Target: Anti-sigma factor antagonist (possibly one domain of it), sequence MTFTVTHARLDGGRARLRLAGELDLSTAPELTAAIDRLAAEGHRELLLDLTELTFCDSTGIAAFVRGDNLTAAAGGWLRITGATGRVARVLEMTGLADVLCYEADRADPATPAAS
Starting binder, a 69-residue minibinder: MSSRERRIRRLRLLRRIEHMGRKLFEYIIQIAESKDDDDGDDDDDEINDLIQLLLDALRRVFEEFLAAA

Here is the predicted structure of the unmutated complex.
């Protein structure tokens, strides 16, 4: 059972966190630590890429809610993207898809500057 | 962090709880209205598991709200 979180900086102080594997009681602390670290470094806008996430339970959902609350308090935001399968169903049933989903084709906070 | 910012964070958690609770009722009603006795299937087990997940997530978020109060 392997879980990894990796990050890449984006323009404007934004960071992308790529989650892979299973997010549960044993691994959620690693996510919250990564979010806390990026927030301490001044990243207030976080995009969680769930494309490779294969499992998420209530501890993962709580970690997403905690991260959303933390970033909003700092004047930023937290959004999620790329979820599929059961993870997508979990996000829809818990309501997080309604409030945290990053809609690149409808609204995109990372819109490139017009040339 | 100001006391107003702390109040705003608590209200945001409460709004999350309200939204998750509304989703919970939607799924419970959907299950009750679409119940079919012909089928002892995987869908019922999965939906029950997802509802339990939502209940536990609600509890965790509510605990966070109480800790922030």
């Amino acid at each position: 059972m392997t879980f990894t979180v990796t990050h890449a900086r984006l323009d404007g102080g934004r960071a992308r966190l790529r989650l892979a594997g299973e997010l549960d009681l044993s691994t959620a602390p690693e996510l919250t630590a990564a979010i806390d670290r990026l927030a301490a470094e001044g990243h207030r806008e976080l995009l969680l890429d769930l494309t490779e996430l294969t499992f998420c339970d209530s501890t993962g959902i709580a970690a997403f809610v905690r991260g959303d609350n933390l970033t909003a308090a700092a004047g930023g935001w937290l959004r999620i993207t790329g979820a599929t399968g059961r993870v997508a169903r979990v996000l829809e049933m818990t309501g997080l898809a309604d409030v945290l989903c990053y809609e690149a084709d409808r609204a995109d906070p990372a819109t490139p500057a017009a040339s | 962090m100001s006391s107003r910012e702390r109040r705003i964070r608590r209200l945001r958690l409460l709004r999350r709880i309200e939204h998750m609770g509304r989703k919970l009722f939607e799924y419970i009603i959907q299950i009750a209205e679409s119940k079919d006795d012909d089928d002892g299937d995987d869908d019922d087990d999965e939906i029950n598991d997802l509802i339990q997940l939502l209940l536990d997530a609600l509890r965790r978020v509510f605990e966070e709200f109480l800790a922030a109060a």

Every structure and every verdict below is computed, not measured: a model's prediction of the interface, rather than a binding experiment, decides how each design compares.

## Candidate 1: position 64

Q: The parent is always the best design so far; here it is the starting design. The candidate has glutamine in place of Glu64, on the binder's second helix, where the glutamate only grazes the target's Arg66. Is this change predicted to undermine what the parent already does well?

A: No, it is predicted to build on it. The candidate comes out better and becomes the parent. The side chain of Gln64 now hydrogen-bonds to the backbone of the target's Ala62 and rests against Arg66. The likely reason is that the uncharged amide finds a polar partner here that the glutamate did not. As the only change, it earns the credit.

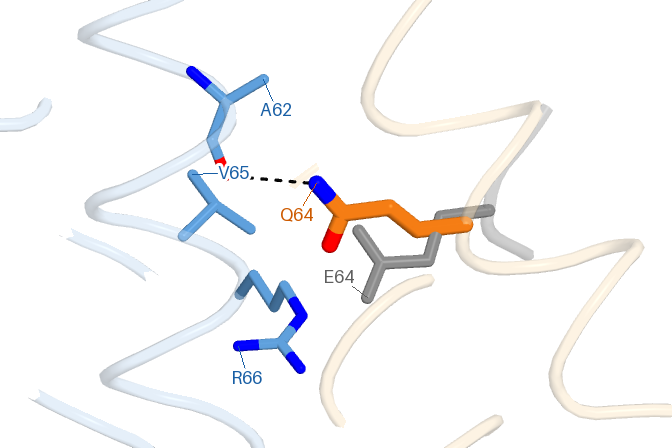
Glutamine (orange) in place of Glu64 (gray), with the target's Ala62, Val65 and Arg66 in blue. Each close-up shows one of several predicted models, with close polar atoms joined by dashes; some don't hold up in repeat predictions, and the text doesn't count them.

## Candidate 2: positions 13, 23, 50 and 60

Q: Four changes arrive together: proline in place of Leu13, serine in place of Lys23, methionine in place of Leu50 and glutamate in place of Arg60. In the parent, Leu13 lies against the target's Asn69. Lys23 sits on Gly95 and forms a salt bridge with Asp98, and Leu50 covers Met93. Arg60 hydrogen-bonds to Ser58 and lies along Ser58, Thr59 and Ala62. Does the candidate make a stronger predicted partner for the target?

A: No, a far weaker one, so the parent stays. Pro13 and Met50 keep their neighbors, but Ser23 loses the salt bridge and Glu60 loses Thr59. On the first helix, Arg9 also loses its contacts with Asn69. Proline commonly disrupts helices, which may contribute, but the four changes cannot be separated.

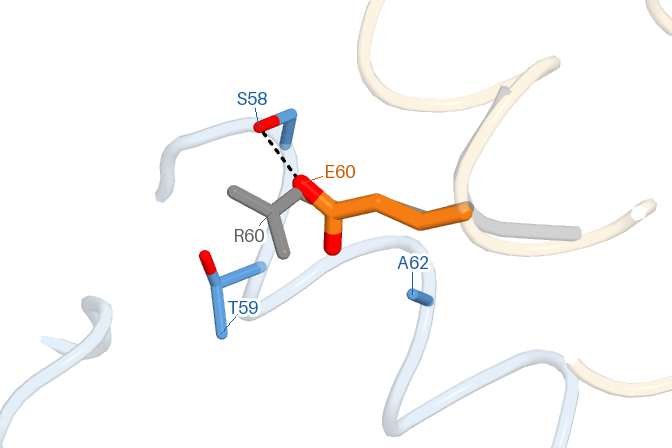
Glutamate in place of Arg60, beside the target's Ser58, Thr59 and Ala62.

## Candidate 3: position 46

Q: The candidate has aspartate in place of Glu46, on the second helix, where the glutamate forms a salt bridge with the target's Arg89. Which is predicted to bind more strongly, candidate or parent?

A: Neither; they look equivalent, and the parent is kept. Asp46 has no steady contact with the target. Aspartate carries the same charge on a shorter side chain, so it probably falls short of Arg89. The level result suggests that this salt bridge adds little to the predicted binding.

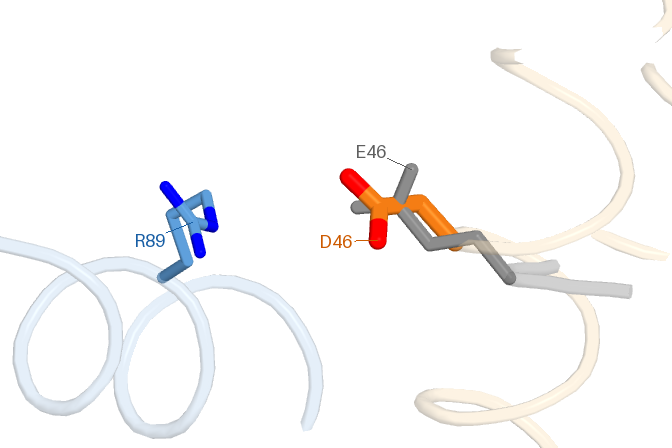
Aspartate in place of Glu46, near the target's Arg89.

## Candidate 4: positions 1, 9, 60 and 68

Q: The changes are proline in place of Met1, methionine in place of Arg9, leucine in place of Arg60 and valine in place of Ala68. Met1 and Ala68 have no steady contact with the target. Arg9 lies against Asn69 and Ala73, with its backbone hydrogen-bonded to Asn69. Arg60 hydrogen-bonds to Ser58 and covers Ser58, Thr59 and Ala62. Is this set a predicted gain in affinity?

A: Yes, predicted affinity improves, and the candidate becomes the parent. Met9 still lies against Asn69 and Ala73, and Leu60 still covers Ser58, Thr59 and Ala62, though its hydrogen bond is gone. Pro1 and Val68 touch nothing steadily. Perhaps uncharged side chains suit these two contact patches better than arginine, but the gain belongs to the set.

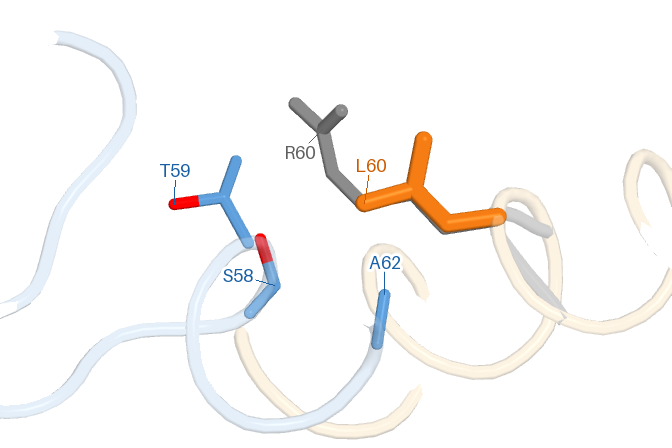
Leucine in place of Arg60, beside the target's Ser58, Thr59 and Ala62.

## Candidate 5: positions 5, 23, 27 and 64

Q: Here lysine replaces Glu5, methionine replaces Lys23, methionine replaces Tyr27 and lysine replaces Gln64. Glu5 sits on the target's Ala73 and Tyr27 on Met93. Lys23 hydrogen-bonds to the backbone of Glu92, rests on Gly95 and pairs with Asp98. Gln64 hydrogen-bonds to the backbone of Ala62 and lies against Arg66. Do the changes undermine the parent's predicted strengths?

A: Yes, severely. The candidate is predicted to be far worse, and the parent stays. The model finds no trustworthy placement for it on the target, so there are no new contacts to read. One plausible contributor is Lys64, which would put a positive charge beside the target's Arg66, but nothing isolates it.

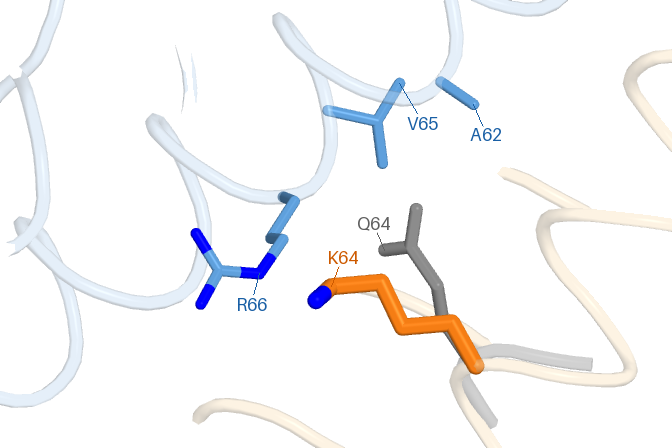
Lysine in place of Gln64, laid onto the earlier design's pose, with the target's Ala62, Val65 and Arg66.

## Candidate 6: positions 16, 22, 23 and 54

Q: The changes are tyrosine in place of Arg16, serine in place of Arg22, leucine in place of Lys23 and methionine in place of Leu54. Arg16 lies against the target's Val65 and Val99 and forms a salt bridge with Asp68. Arg22 has no steady contact. Lys23 reaches the backbone of Glu92, Gly95 and Asp98, while Leu54 sits on Thr94. Is the candidate a stronger predicted partner than the parent?

A: No, an equivalent one, so the parent is retained. Tyr16 covers Val65, Asp68, Leu96 and Val99 and hydrogen-bonds to Asp68. Met54 stays on Thr94, while Leu23 only brushes the target. Tyrosine's aromatic bulk and polar hydroxyl may offset the charge pairs lost at positions 16 and 23.

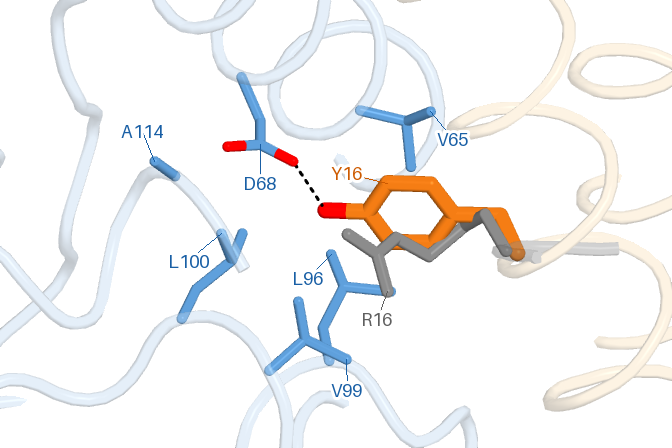
Tyrosine in place of Arg16, among target residues including Val65, Asp68, Leu96 and Val99.

## Candidate 7: positions 27 and 69

Q: The candidate has glycine in place of Tyr27, on the first helix, and glutamine in place of Ala69, at the binder's loose end. Tyr27 lies against the target's Met93; Ala69 has no steady contact. How do candidate and parent rank in predicted binding?

A: The candidate appears stronger and becomes the parent. Neither Gly27 nor Gln69 touches the target steadily, but the binder's Leu54 now reaches Met93 as well as Thr94. Removing the bulky tyrosine may have opened Met93 to that leucine. The two changes were not tested apart.

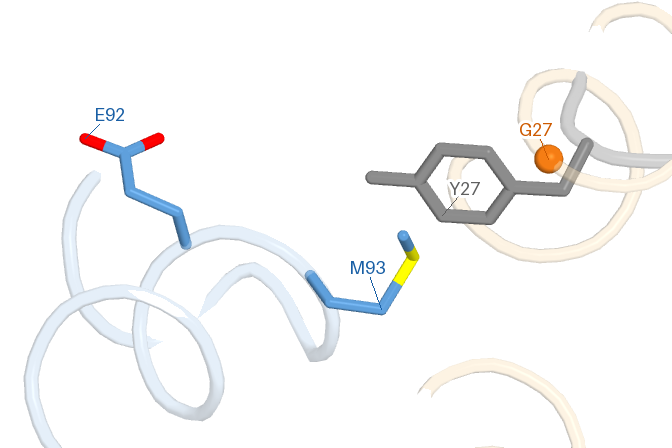
Glycine in place of Tyr27, near the target's Glu92 and Met93.

## Candidate 8: positions 16 and 51

Q: Isoleucine replaces Arg16 and leucine replaces Ile51. Arg16 lies against the target's Val65 and Val99 and pairs with Asp68; Ile51, on the second helix, has no steady contact. Is this pair a predicted gain in affinity?

A: No, predicted affinity is unchanged, and the parent stays. Ile16 keeps only Val65, and Leu51 skims Met93. The binder's His19 picks up Val99, while Arg12 loses Ala72 and comes close to the target's Arg79, a pairing of like charges. Greasy contact with Val65 may make up for part of what the arginine gave.

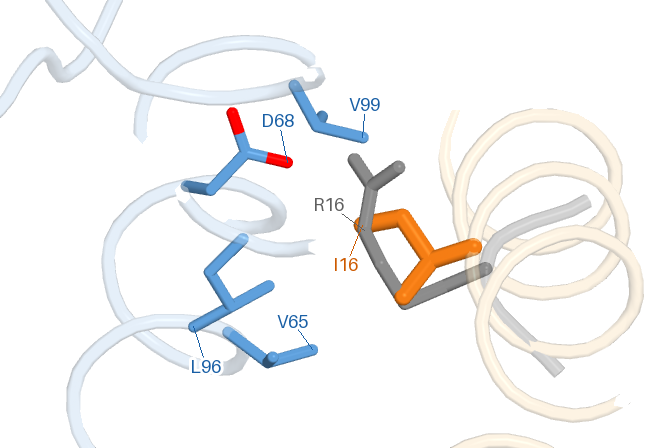
Isoleucine in place of Arg16, near the target's Val65, Asp68, Leu96 and Val99.

## Candidate 9: positions 5, 9, 16 and 53

Q: The changes are arginine in place of Glu5, asparagine in place of Met9, lysine in place of Arg16 and alanine in place of Leu53. Glu5 touches the target's Ala73. Met9 covers Asn69 and Ala73 and makes a backbone hydrogen bond to Asn69. Arg16 meets Val65, Val99 and Asp68, and Leu53 lies against Asp57, Ser58 and Val90. Would these changes undermine the parent's predicted binding?

A: Yes, by a wide margin; the parent is kept. The model cannot place this binder with confidence, so its contacts cannot be compared. The loss of hydrophobic surface at positions 9 and 53 is a reasonable suspect, though all four changes came together.

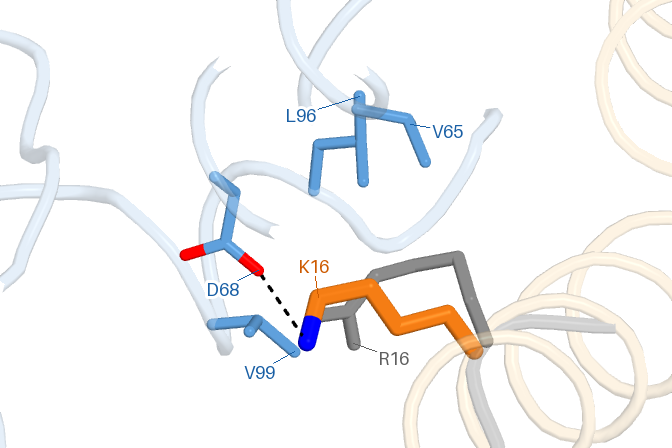
Lysine in place of Arg16, near the target's Val65, Asp68, Leu96 and Val99.

## Candidate 10: position 54

Q: The only change is alanine in place of Leu54, on the second helix, where the leucine lies against the target's Met93 and Thr94. Does it give the target a stronger predicted partner?

A: No, a weaker one, and the parent remains. Ala54 keeps Thr94 but loses Met93. On the first helix, Glu5 loses Ala73 and Lys23 loses both the Glu92 backbone and Met93, while His19 gains Val99. Alanine is probably too small to fill the space beside Met93.

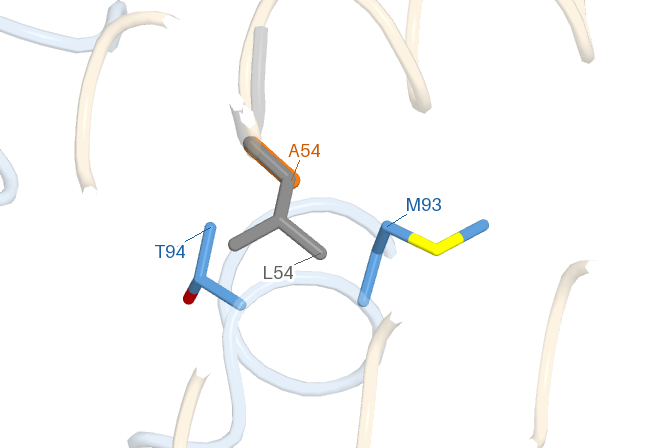
Alanine in place of Leu54, beside the target's Met93 and Thr94.

## Candidate 11: position 47

Q: Leucine takes the place of Ile47, a second-helix residue with no steady contact with the target. Which is predicted to bind more strongly, candidate or parent?

A: Neither; the two look equivalent, and the parent stays. Leu47 makes only a light contact with the target's Met93. The two side chains are the same size and equally greasy, so little was likely to change.

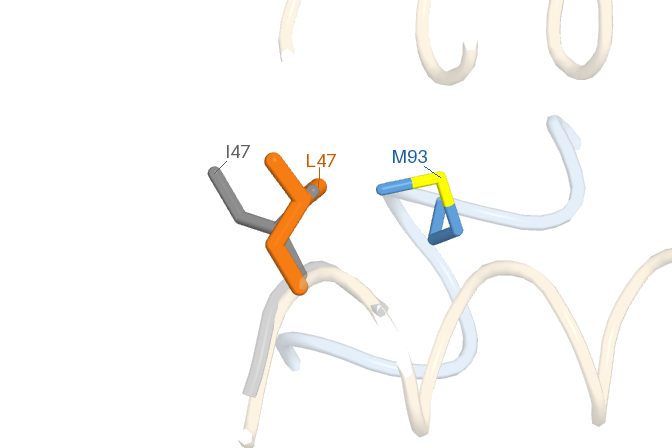
Leucine in place of Ile47, near the target's Met93.

## Candidate 12: position 20

Q: Leucine takes the place of Met20, on the first helix, where the methionine lightly touches the target's Ile61 and Thr94. Is this single change a predicted gain in affinity?

A: No, predicted affinity falls sharply, so the parent is kept. Leu20 makes equally light contact with Val65, Thr94 and Leu96. Elsewhere, Glu5 loses Ala73, and Met9 loses both its packing and its backbone hydrogen bond with Asn69. These contacts do not fully explain so large a drop from so mild a change.

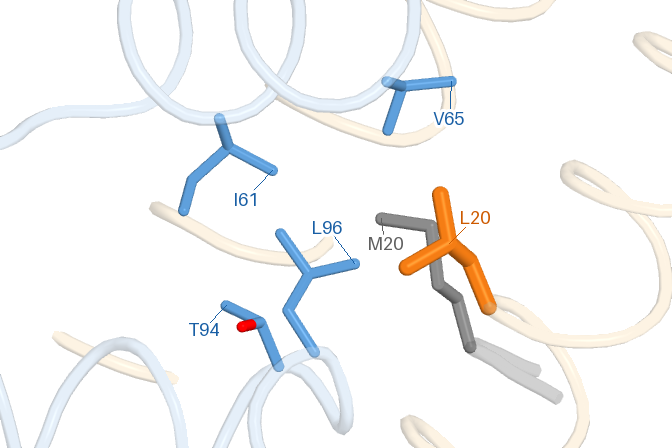
Leucine in place of Met20, near the target's Ile61, Val65, Thr94 and Leu96.

## Candidate 13: positions 47 and 65

Q: Leucine replaces Ile47 again, now together with tyrosine in place of Phe65. Neither original residue has a steady contact with the target. Does the pair undermine the parent's predicted binding?

A: No, it keeps pace, and the parent stays. Leu47 again skims the target's Met93, Tyr65 touches nothing steadily, and Glu5 loses Ala73. Tyr65 adds a hydroxyl to the same aromatic ring, apparently away from the target, which fits the level result.

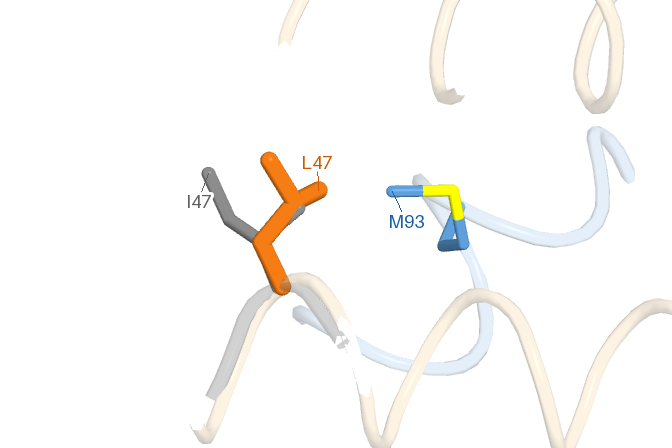
Leucine in place of Ile47, in the candidate that also changes Phe65, near the target's Met93.

## Candidate 14: positions 41 and 62

Q: Arginine replaces Asp41, in the loop between the helices, and tyrosine replaces Phe62, on the second helix. Neither original residue has a steady contact with the target. Is the candidate a stronger predicted partner?

A: No, an equivalent one; the parent is retained. Arg41 and Tyr62 also lack steady contacts. Even a reversal of charge at position 41 seems to matter little, presumably because it happens away from the target.

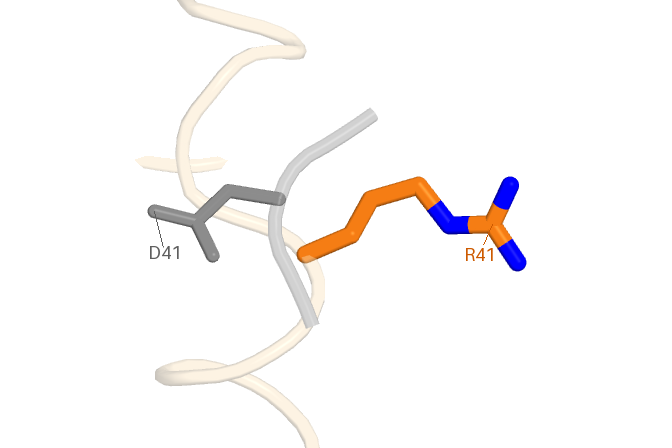
Arginine in place of Asp41, with no target residue close enough to be drawn.

## Candidate 15: positions 5, 9, 50 and 57

Q: The changes are arginine in place of Glu5, alanine in place of Met9, methionine in place of Leu50 and serine in place of Ala57. Glu5 touches the target's Ala73, and Met9 covers Asn69 and Ala73. Leu50 lies against Val90 and Met93, and Ala57 against Ser58 and Ile61. How do candidate and parent rank in predicted binding?

A: The parent is predicted to bind more strongly and stays. Arg5 and Ala9 only graze the target, Met50 loses Val90, and Ser57 loses Ser58. The backbone hydrogen bond at position 9 is gone, Lys23 loses the Glu92 backbone and Met93, and Leu53 loses Ser58. Alanine's small size may explain the thinner contact at position 9, but no one change can be blamed.

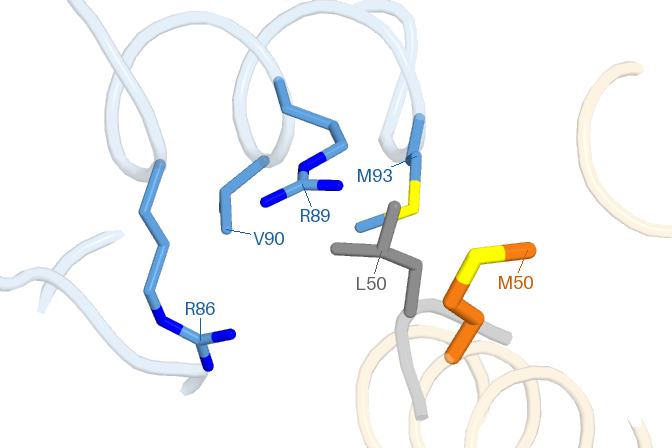
Methionine in place of Leu50, near the target's Arg86, Arg89, Val90 and Met93.

## Candidate 16: position 25

Q: Glycine takes the place of Phe25, a first-helix residue with no steady contact with the target. Is this a predicted gain in affinity?

A: No, predicted affinity is unchanged, and the parent is kept. Gly25 has no steady contact either. Losing a whole aromatic ring without effect suggests that this side chain contributes little to the predicted interface.

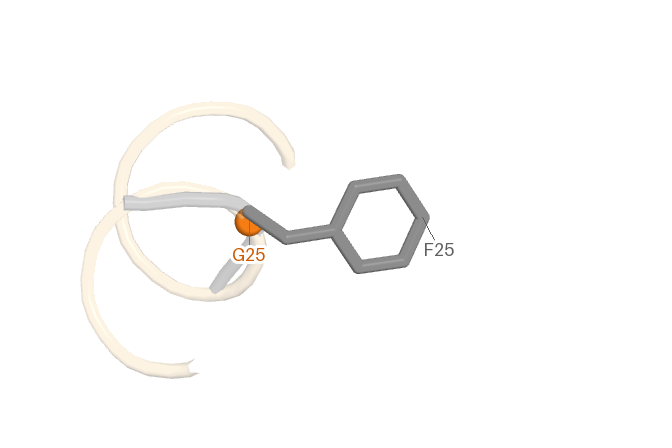
Glycine in place of Phe25, with no target residue close enough to be drawn.

## Candidate 17: position 19

Q: Threonine takes the place of His19, on the first helix, where the histidine lies against the target's Gly95 and Asp98 and hydrogen-bonds to Asp98. Does the change undermine the parent's predicted binding?

A: No, it keeps pace, and the parent stays. Thr19 only brushes Thr94 and Gly95, probably because it is smaller. Arg16 also loses Val65, and Lys23 loses Met93 and its salt bridge with Asp98. The contacts alone would suggest a loss, so they do not explain the level result.

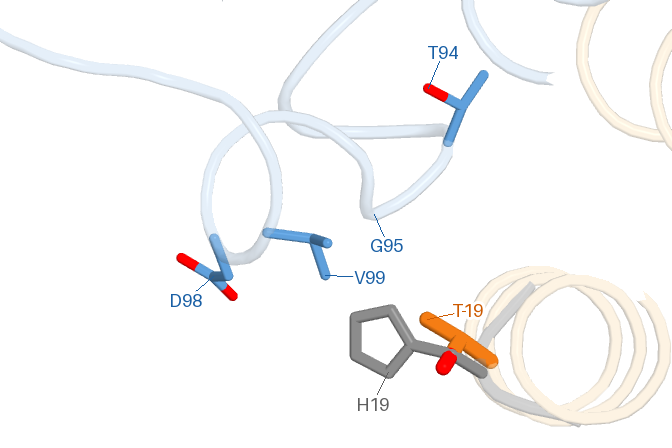
Threonine in place of His19, near the target's Thr94, Gly95, Asp98 and Val99.

## Candidate 18: positions 16, 50, 53 and 64

Q: The changes are glutamate in place of Arg16, phenylalanine in place of both Leu50 and Leu53, and methionine in place of Gln64. Arg16 meets the target's Val65, Val99 and Asp68. Leu50 covers Val90 and Met93, and Leu53 covers Asp57, Ser58 and Val90. Gln64 hydrogen-bonds to the backbone of Ala62 and lies against Arg66. Is the candidate a stronger predicted partner?

A: No, a far weaker one, and the parent stands. The model gives no dependable placement, so no new contacts can be read. Glu16 would bring a negative charge near the target's Asp68, a likely source of repulsion, but the four changes cannot be untangled.

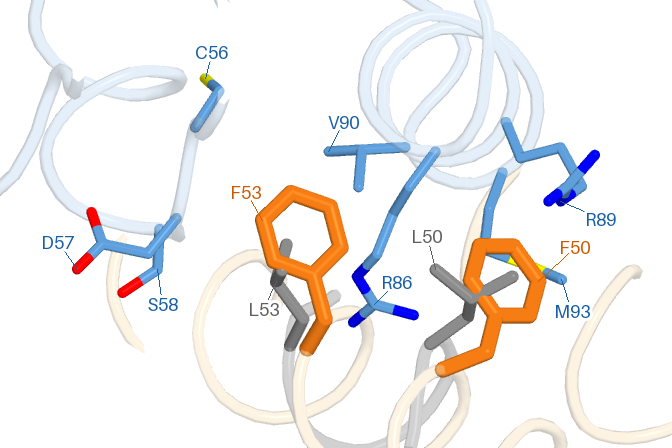
Phenylalanine in place of Leu50 and Leu53, laid onto the earlier design's pose, near target residues including Asp57, Ser58, Val90 and Met93.

## The best design

The overall best is candidate 7, which carries the changes from candidates 1, 4 and 7: Pro1, Met9, Gly27, Leu60, Gln64, Val68 and Gln69. It is predicted to bind far more strongly than the starting design.

Final binder: PSSRERRIMRLRLLRRIEHMGRKLFEGIIQIAESKDDDDGDDDDDEINDLIQLLLDALRLVFEQFLAVQ

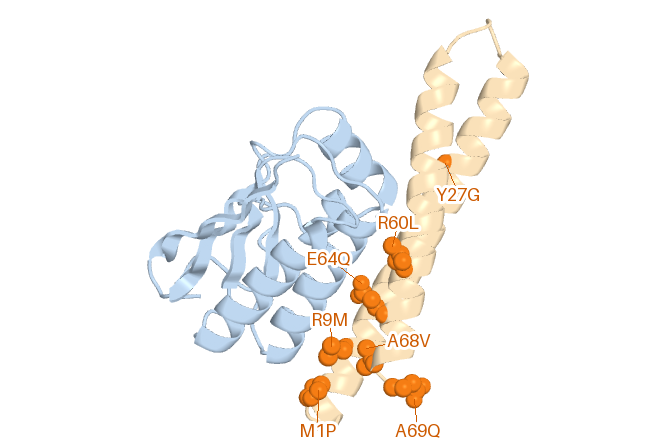
The whole final complex, with the target in pale blue, the binder in pale orange and the side chains that differ from the start as orange spheres.

## What this target wants from a binder

The predictions favor two helices that share the work. On the second, leucines at positions 50, 53 and 54 cover the target's Val90, Met93 and neighboring residues. Position 54 has the clearest lesson: alanine alone weakens the design, while methionine is tolerated in a mixed set. Leucine is the safe choice at 50 and 53, though every alternative there came in a losing group.

Farther along that helix, position 60 favors leucine against Ser58, Thr59 and Ala62, with the doubt that its gain was shared. Position 64 favors glutamine, whose benefit was isolated; lysine and methionine appeared only in groups that failed.

On the first helix, position 9 seems to want methionine against Asn69 and Ala73, since asparagine and alanine both came in losing sets. Methionine at position 20 is best left alone, for reasons the contacts do not show. Position 16 is less strict: arginine, tyrosine and isoleucine all fit level or better designs, while lysine and glutamate appeared only in failures.

Charge pairs deserve less faith than they invite. Shortening Glu46 or replacing His19 costs nothing in the predictions, despite lost contacts with Arg89 and Asp98. What the predictions advise against is trimming the leucine at 54, putting proline within the first helix, and changing several contact residues at once.